Q: The target is an elongation factor Tu-like protein from Propionibacteriales, possibly a single domain: MTSMGKFIFEIRDAFDPLDGYEGDVTLAGVRVDYDGDSLAVGDTLLVPVSGGRTVRSTVAQFPLTSFTDRDLRAISVVGVTAADVLIGSRAERATD

The starting binder is a nanobody, numbered sequentially along its chain: EVQLVESGGGLVQAGGSLRLSCVASGINVERVAMAWYRQPPGNERDWVATIIGRVIFYADSVKGRFTVSRDNAKNTLYLQMNSLEPEDTATYYCWDNRRNIWGQGTLVTVSS

A model of the two together, with the target as the first chain:
Amino acid sequence: MTSMGKFIFEIRDAFDPLDGYEGDVTLAGVRVDYDGDSLAVGDTLLVPVSGGRTVRSTVAQFPLTSFTDRDLRAISVVGVTAADVLIGSRAERATD
Amino acid sequence: EVQLVESGGGLVQAGGSLRLSCVASGINVERVAMAWYRQPPGNERDWVATIIGRVIFYADSVKGRFTVSRDNAKNTLYLQMNSLEPEDTATYYCWDNRRNIWGQGTLVTVSS
């Protein structure tokens, strides 16, 4: 297994995926800390939810291109629903 | 096919306001990621704002002065521009992120 880099993402909204994209939810927000390896499809993203819990989700797609602010991201994931996501919380790539 | 048509540009004095419209066909503005860009005379296009879902991100130069909104019934994206400055003079374009489709643009001229 290769070592995966840090990726920390501040979630500003969560909604059903946009037309033509996959996943259970799209997370929109900004990267706040990362090292050289980009987040990739198939990576595990740890998503904070209500009740102090964190859910392991799987990255399915990246709806936005990189034509905007470099830290702006939209990440569609499987394994969590929009209703459970804590807006304003920070998700991070699992390295285990 | 997908078309984007901007309107609402014109001549306005510094400190004034304008609202730009981008009427879409062939897509549902609520279900796509869209952006506003502007191209000052003789310069490259600059990013102004992006809307995805209910999240709107703004360039630092326009934060607090510009507001993006949608009217889903009219399939229209808006850019409300307040406290206009001469450096806001540009042709304003709306853009469909997924399809990389631009409107024809609408000119805003801000006089001092």

Where do they meet?

A: The site combines target strand residues, including Arg12, Asp13, Ala28 and Leu72, with loops spanning Leu18 to Tyr21 and Pro63 to Asp69. All structures and binding outcomes here are computed, not measured.

Q: The first trial changes the binder's arginine 31 to aspartate and tryptophan 95 to aspartate. What happens?

A: Predicted binding is weaker. In CDR1, residue 31 loses its salt bridge to target Asp19 and its hydrogen bond to target Pro17's backbone. In CDR3, residue 95 loses target Phe67. Either loss could matter, and the starting design remains the current lead.

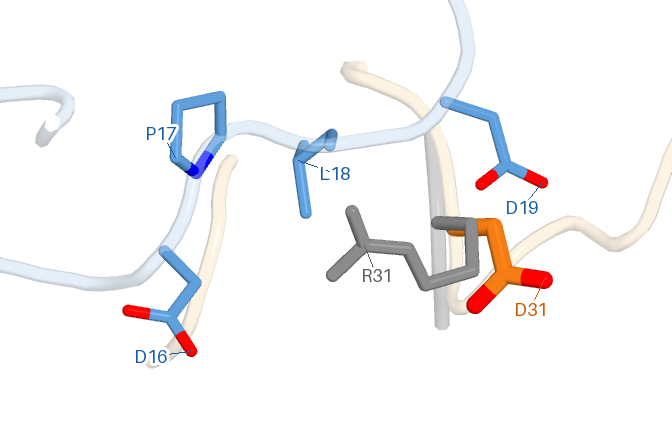
Arginine 31 to aspartate, with the old side chain gray, the new one orange and target Asp16 to Asp19 blue. These views use one predicted model apiece and draw its polar contacts as dashes; some don't hold up in repeat predictions, and the text doesn't count them.

Q: What about arginine 31 to lysine?

A: Predicted binding is essentially unchanged, so the current lead stays. Lysine still lies against target Asp19 and keeps the backbone hydrogen bond to it. The salt bridge disappears, suggesting it is dispensable.

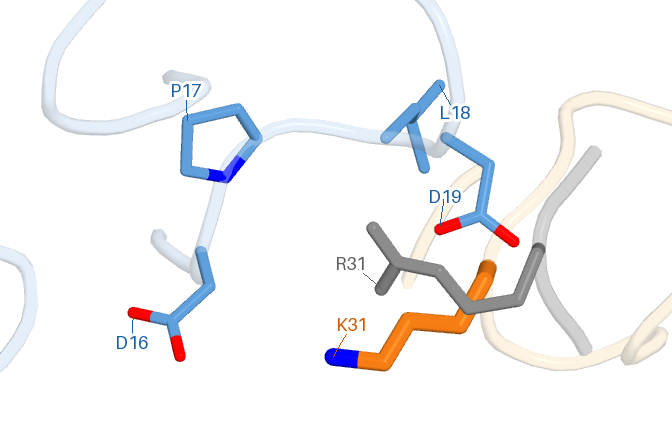
Arginine 31 to lysine, beside target Asp16 to Asp19.

Q: And arginine 31 to proline?

A: The predicted effect is negative. Proline rests against target Leu18 but gives up target Pro17 and Asp19. It has no backbone NH to donate, which may explain the lost backbone bond.

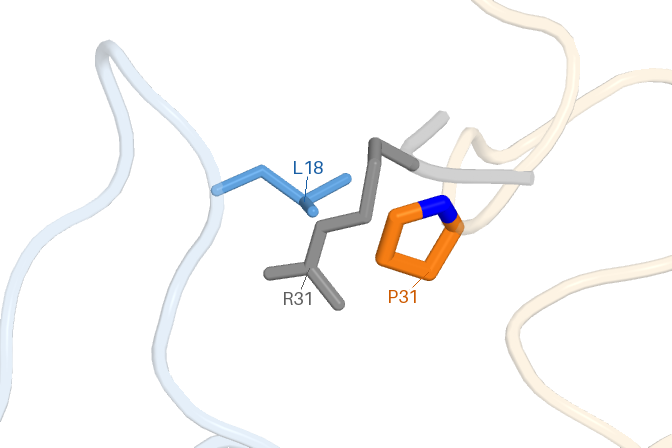
Arginine 31 to proline near target Leu18, with the old binder overlaid on the new pose.

Q: How does alanine 33 to glutamate fare?

A: It underperforms in silico. This CDR1 alanine grazes target Leu18 and Leu64. Glutamate reaches target Thr65, but binder Asn97 loses its bond to that residue's backbone. A charge may be unwelcome so near the leucines.

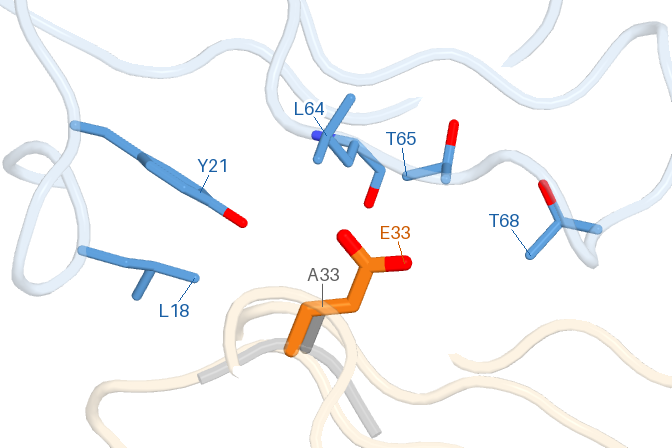
Alanine 33 to glutamate, among target Leu18, Tyr21, Leu64, Thr65 and Thr68.

Q: Suppose arginine 31 to lysine comes with phenylalanine 57 to serine?

A: Predicted binding is much stronger, and this becomes the current lead. In CDR2, Phe57 lies against target Gly29, Val30 and Leu72, whereas serine hydrogen-bonds to target Asp69. Lysine alone makes little difference, so the gain probably comes from the serine, whose small hydroxyl side chain suits a carboxylate partner.

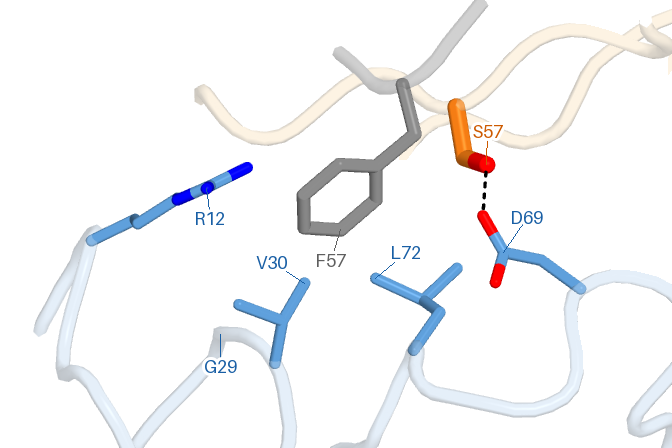
Phenylalanine 57 to serine, with target Arg12, Gly29, Val30, Asp69 and Leu72.

Q: From there, lysine 31 to tyrosine?

A: That is predicted to weaken binding. Tyrosine only brushes target Leu18 and Asp19, and the backbone bond to Asp19 is gone. The ring may fit this loop less well than a flexible, positive side chain.

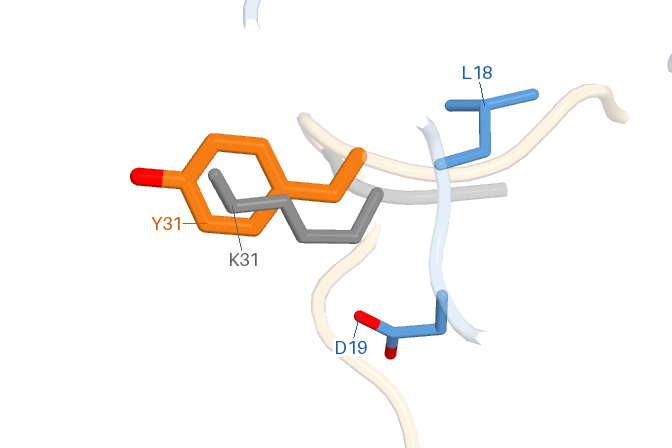
Lysine 31 to tyrosine, beside target Leu18 and Asp19.

Q: What follows from isoleucine 52 to alanine with serine 57 to aspartate?

A: The predicted effect is strongly negative, and no reliable bound arrangement emerges. Trimming CDR2's Ile52 could sacrifice its contact with target Leu18, while aspartate could repel target Asp69. Both explanations are conjecture.

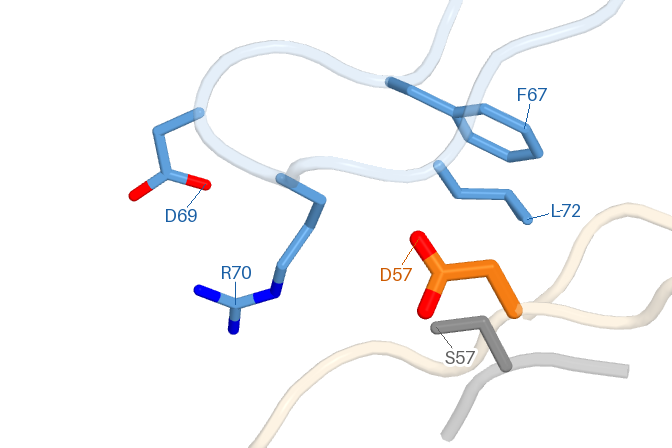
Serine 57 to aspartate, with target Phe67, Asp69, Arg70 and Leu72.

Q: And serine 57 to histidine?

A: Histidine underperforms in silico. It still hydrogen-bonds to target Asp69 and adds contact with target Val30 and Leu72. The contacts don't explain the decline, though the ring may be too bulky.

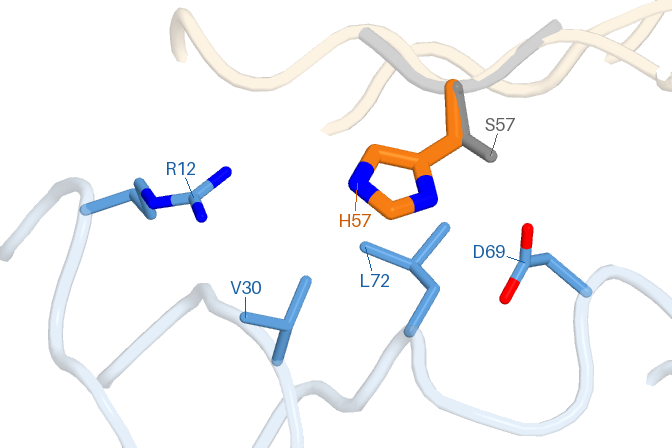
Serine 57 to histidine, among target Arg12, Val30, Asp69 and Leu72.

Q: What does isoleucine 52 to valine do?

A: It is predicted to strengthen binding and joins the current lead. Isoleucine presses on target Leu18, while valine sits lightly among target Phe15, Leu18, Ala28, Leu72 and Ala74. No new firm contact accounts for the gain; perhaps the shorter side chain fits this hydrophobic patch more easily.

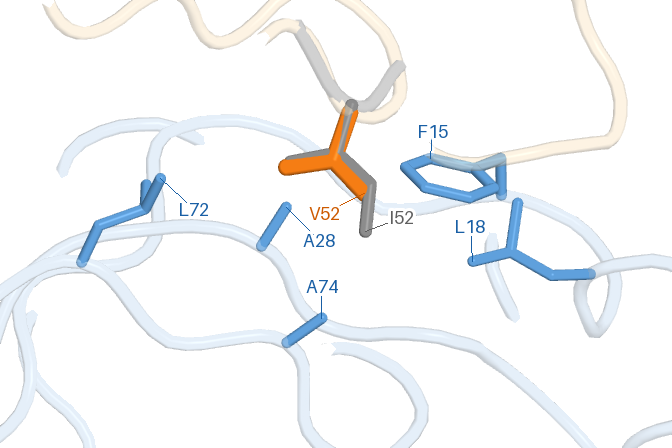
Isoleucine 52 to valine, surrounded by target Phe15, Leu18, Ala28, Leu72 and Ala74.

Q: Next, arginine 54 to lysine?

A: The predicted effect is neutral, and arginine stays. This CDR2 residue keeps its contact and backbone hydrogen bond with target Asp13 but loses the salt bridge, which again appears optional.

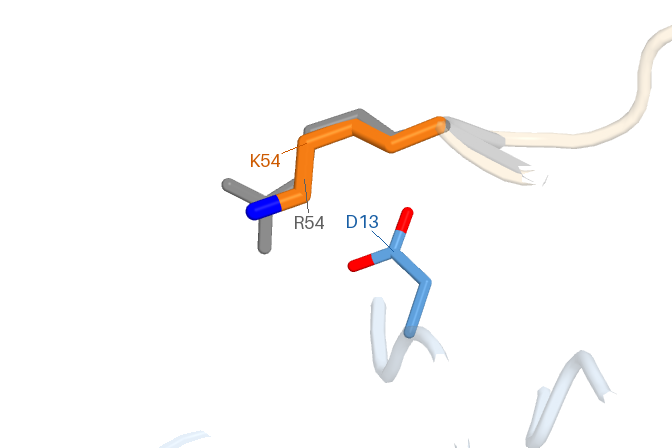
Arginine 54 to lysine, beside target Asp13.

Q: How about asparagine 97 to serine plus arginine 98 to serine, in CDR3?

A: Together they are predicted to weaken binding. Residue 97 loses hydrogen bonds to target Thr65 and the backbone of target Pro63. Residue 98 keeps target Tyr21 but releases Asp19 and Gly20. Serine may be too short at either position.

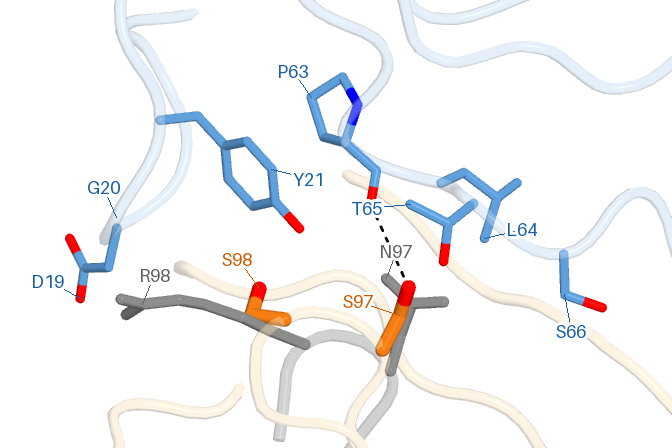
Asparagine 97 and arginine 98 to serine, with target Asp19 to Tyr21 and Pro63 to Ser66.

Q: And glutamate 30 to phenylalanine with valine 55 to glutamate?

A: Predicted binding is far weaker. In CDR1, residue 30 loses its faint touch on target Leu18. In CDR2, Glu55 gains a salt bridge to target Arg12 but gives up valine's contact with target Ala28. Placing a charge at a partly nonpolar spot may be costly, though neither substitution is isolated.

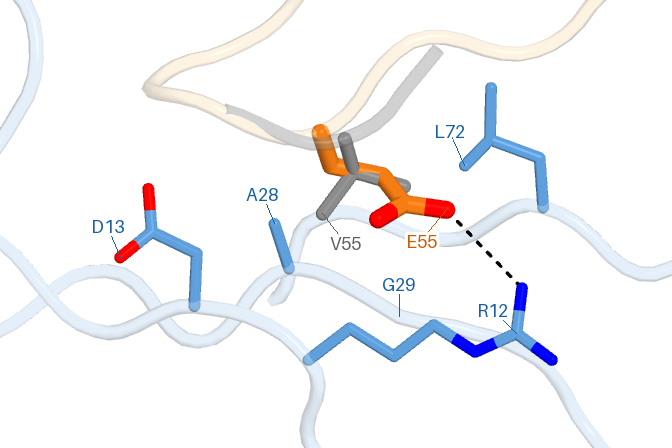
Valine 55 to glutamate, with target Arg12, Asp13, Ala28, Gly29 and Leu72.

Q: What of glutamate 30 to serine with arginine 98 to tryptophan?

A: The pair performs about equally in silico and is not kept. Ser30 has no stable target contact, while Trp98 covers target Asp19 and Gly20 but loses Tyr21. Position 98 seems not to require a positive charge.

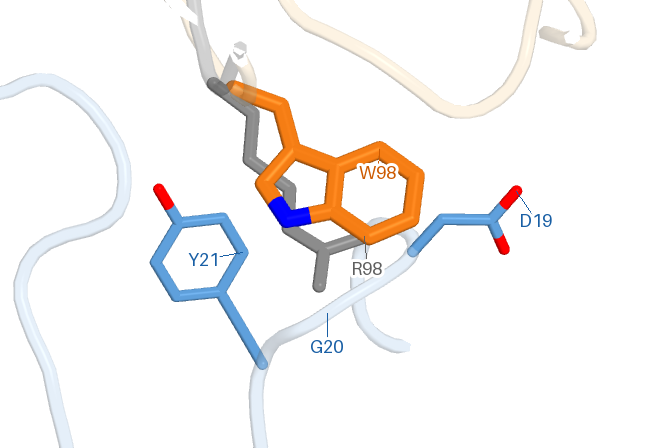
Arginine 98 to tryptophan, beside target Asp19, Gly20 and Tyr21.

Q: Then glutamate 30 to phenylalanine with asparagine 97 to leucine?

A: The predicted effect is negative. Phe30 again finds no lasting partner. Leucine's side chain cannot make asparagine's hydrogen bonds to target Pro63 and Thr65, and it only skims target Leu64. That loss is a plausible cause, though Phe30 may contribute.

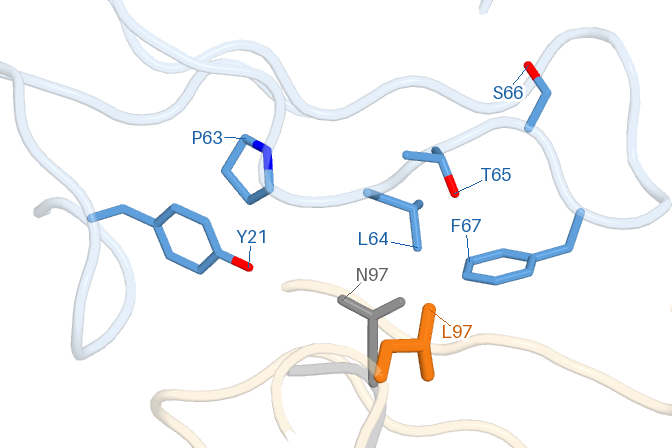
Asparagine 97 to leucine, with target Tyr21 and Pro63 to Phe67.

Q: How do asparagine 97 to aspartate and arginine 98 to tyrosine compare?

A: They outperform the current lead in silico, and both are carried forward. Asp97 trades the bond to target Pro63 for bonds to the backbone of target Thr65 and Ser66, while keeping the one to Thr65's side chain. A carboxylate is well suited to backbone NH and hydroxyl donors. Tyr98 lies against target Gly20 and Tyr21, leaving Asp19. This trial cannot divide the credit.

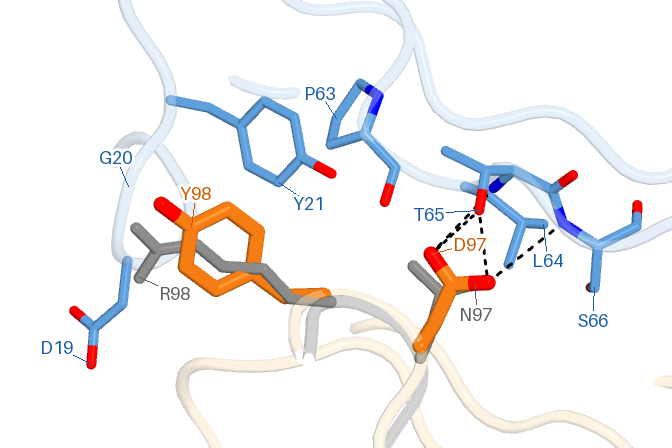
Asparagine 97 to aspartate and arginine 98 to tyrosine, with target Asp19 to Tyr21 and Pro63 to Ser66.

Q: And aspartate 97 to valine?

A: That is predicted to weaken binding sharply. The hydrogen bonds to target Thr65 and Ser66 vanish, leaving a glancing contact with target Pro63. As a lone substitution, it is good evidence that this loop wants a polar partner.

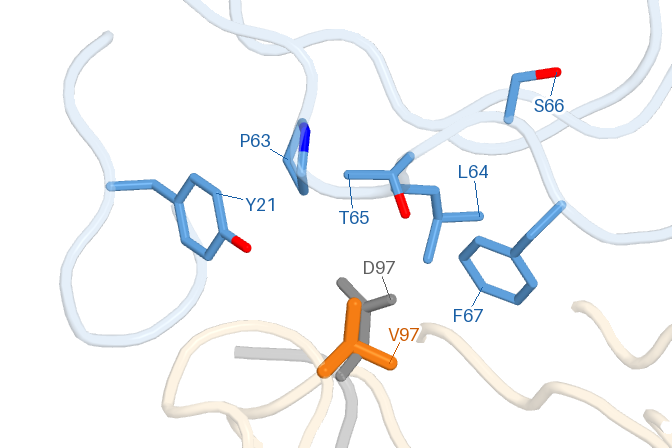
Aspartate 97 to valine, with target Tyr21 and Pro63 to Phe67.

Q: What about threonine 50 to isoleucine with serine 57 to tyrosine?

A: The pair underperforms badly in silico. In CDR2, Ile50 adds target Phe67 to threonine's contacts with Leu64 and Leu72. Tyr57 abandons target Asp69 for Arg70 and Leu72, and binder Asp97 loses its bond to target Thr65's backbone. Added bulk at either position may shift the interface.

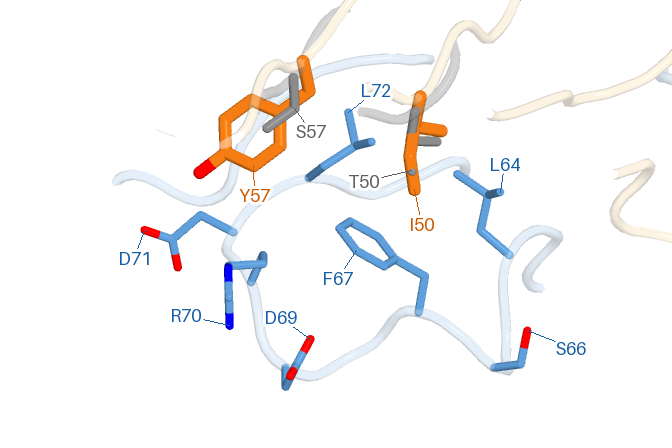
Threonine 50 to isoleucine and serine 57 to tyrosine, with target Leu64, Ser66, Phe67 and Asp69 to Leu72.

Q: And valine 52 to isoleucine with aspartate 97 to asparagine?

A: Predicted binding is weaker. Ile52 regains target Leu18, while Asn97 bonds to target Pro63's backbone in place of Thr65 and Ser66. Isoleucine already ranks below valine in the earlier comparison, so asparagine's share is uncertain.

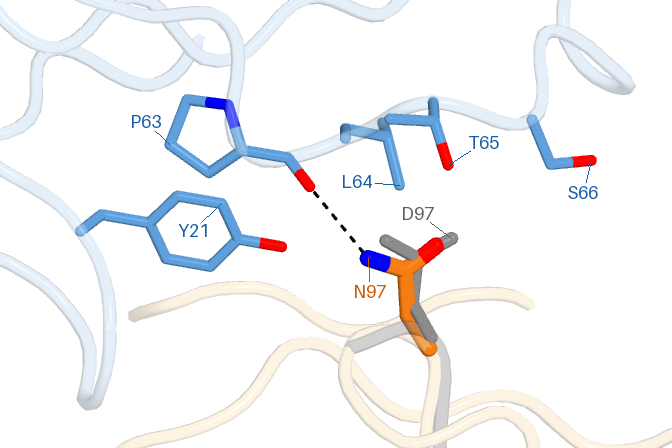
Aspartate 97 to asparagine, with target Tyr21 and Pro63 to Ser66.

Q: Which design is best overall?

A: The one carrying Lys31, Val52, Ser57, Asp97 and Tyr98. Its interface is confidently modelled, and its predicted binding is far stronger than the starting design's: EVQLVESGGGLVQAGGSLRLSCVASGINVEKVAMAWYRQPPGNERDWVATIVGRVISYADSVKGRFTVSRDNAKNTLYLQMNSLEPEDTATYYCWDDYRNIWGQGTLVTVSS

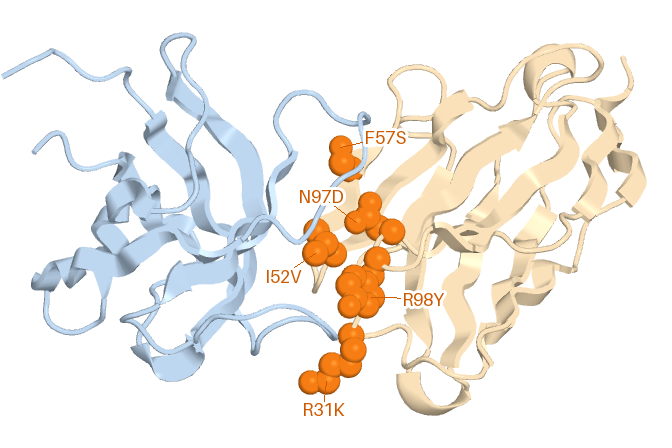
The final complex, with the target pale blue, the binder pale orange and side chains that differ from the start as orange spheres.

Q: So what does this target want from a binder?

A: The predictions favor a small hydroxyl at binder position 57, facing target Asp69, and a polar residue at 97, with aspartate bonding to target Thr65 and Ser66 in the best design. They favor valine over isoleucine at 52, beside the hydrophobic patch. Arginine or lysine suits both 31 and 54, keeping backbone bonds to target Asp19 and Asp13 respectively. A large side chain at 98 covers the loop around target Gly20, while binder Thr50 and Val55 supply compact contacts with target Leu72 and Ala28.

They disfavor rings at 57, proline or tyrosine at 31, glutamate at 33 and nonpolar residues at 97. Acids at 55, 57 or 95 are also suspect, though each appears only alongside another substitution. Extra contacts or a new salt bridge do not by themselves make predicted binding stronger.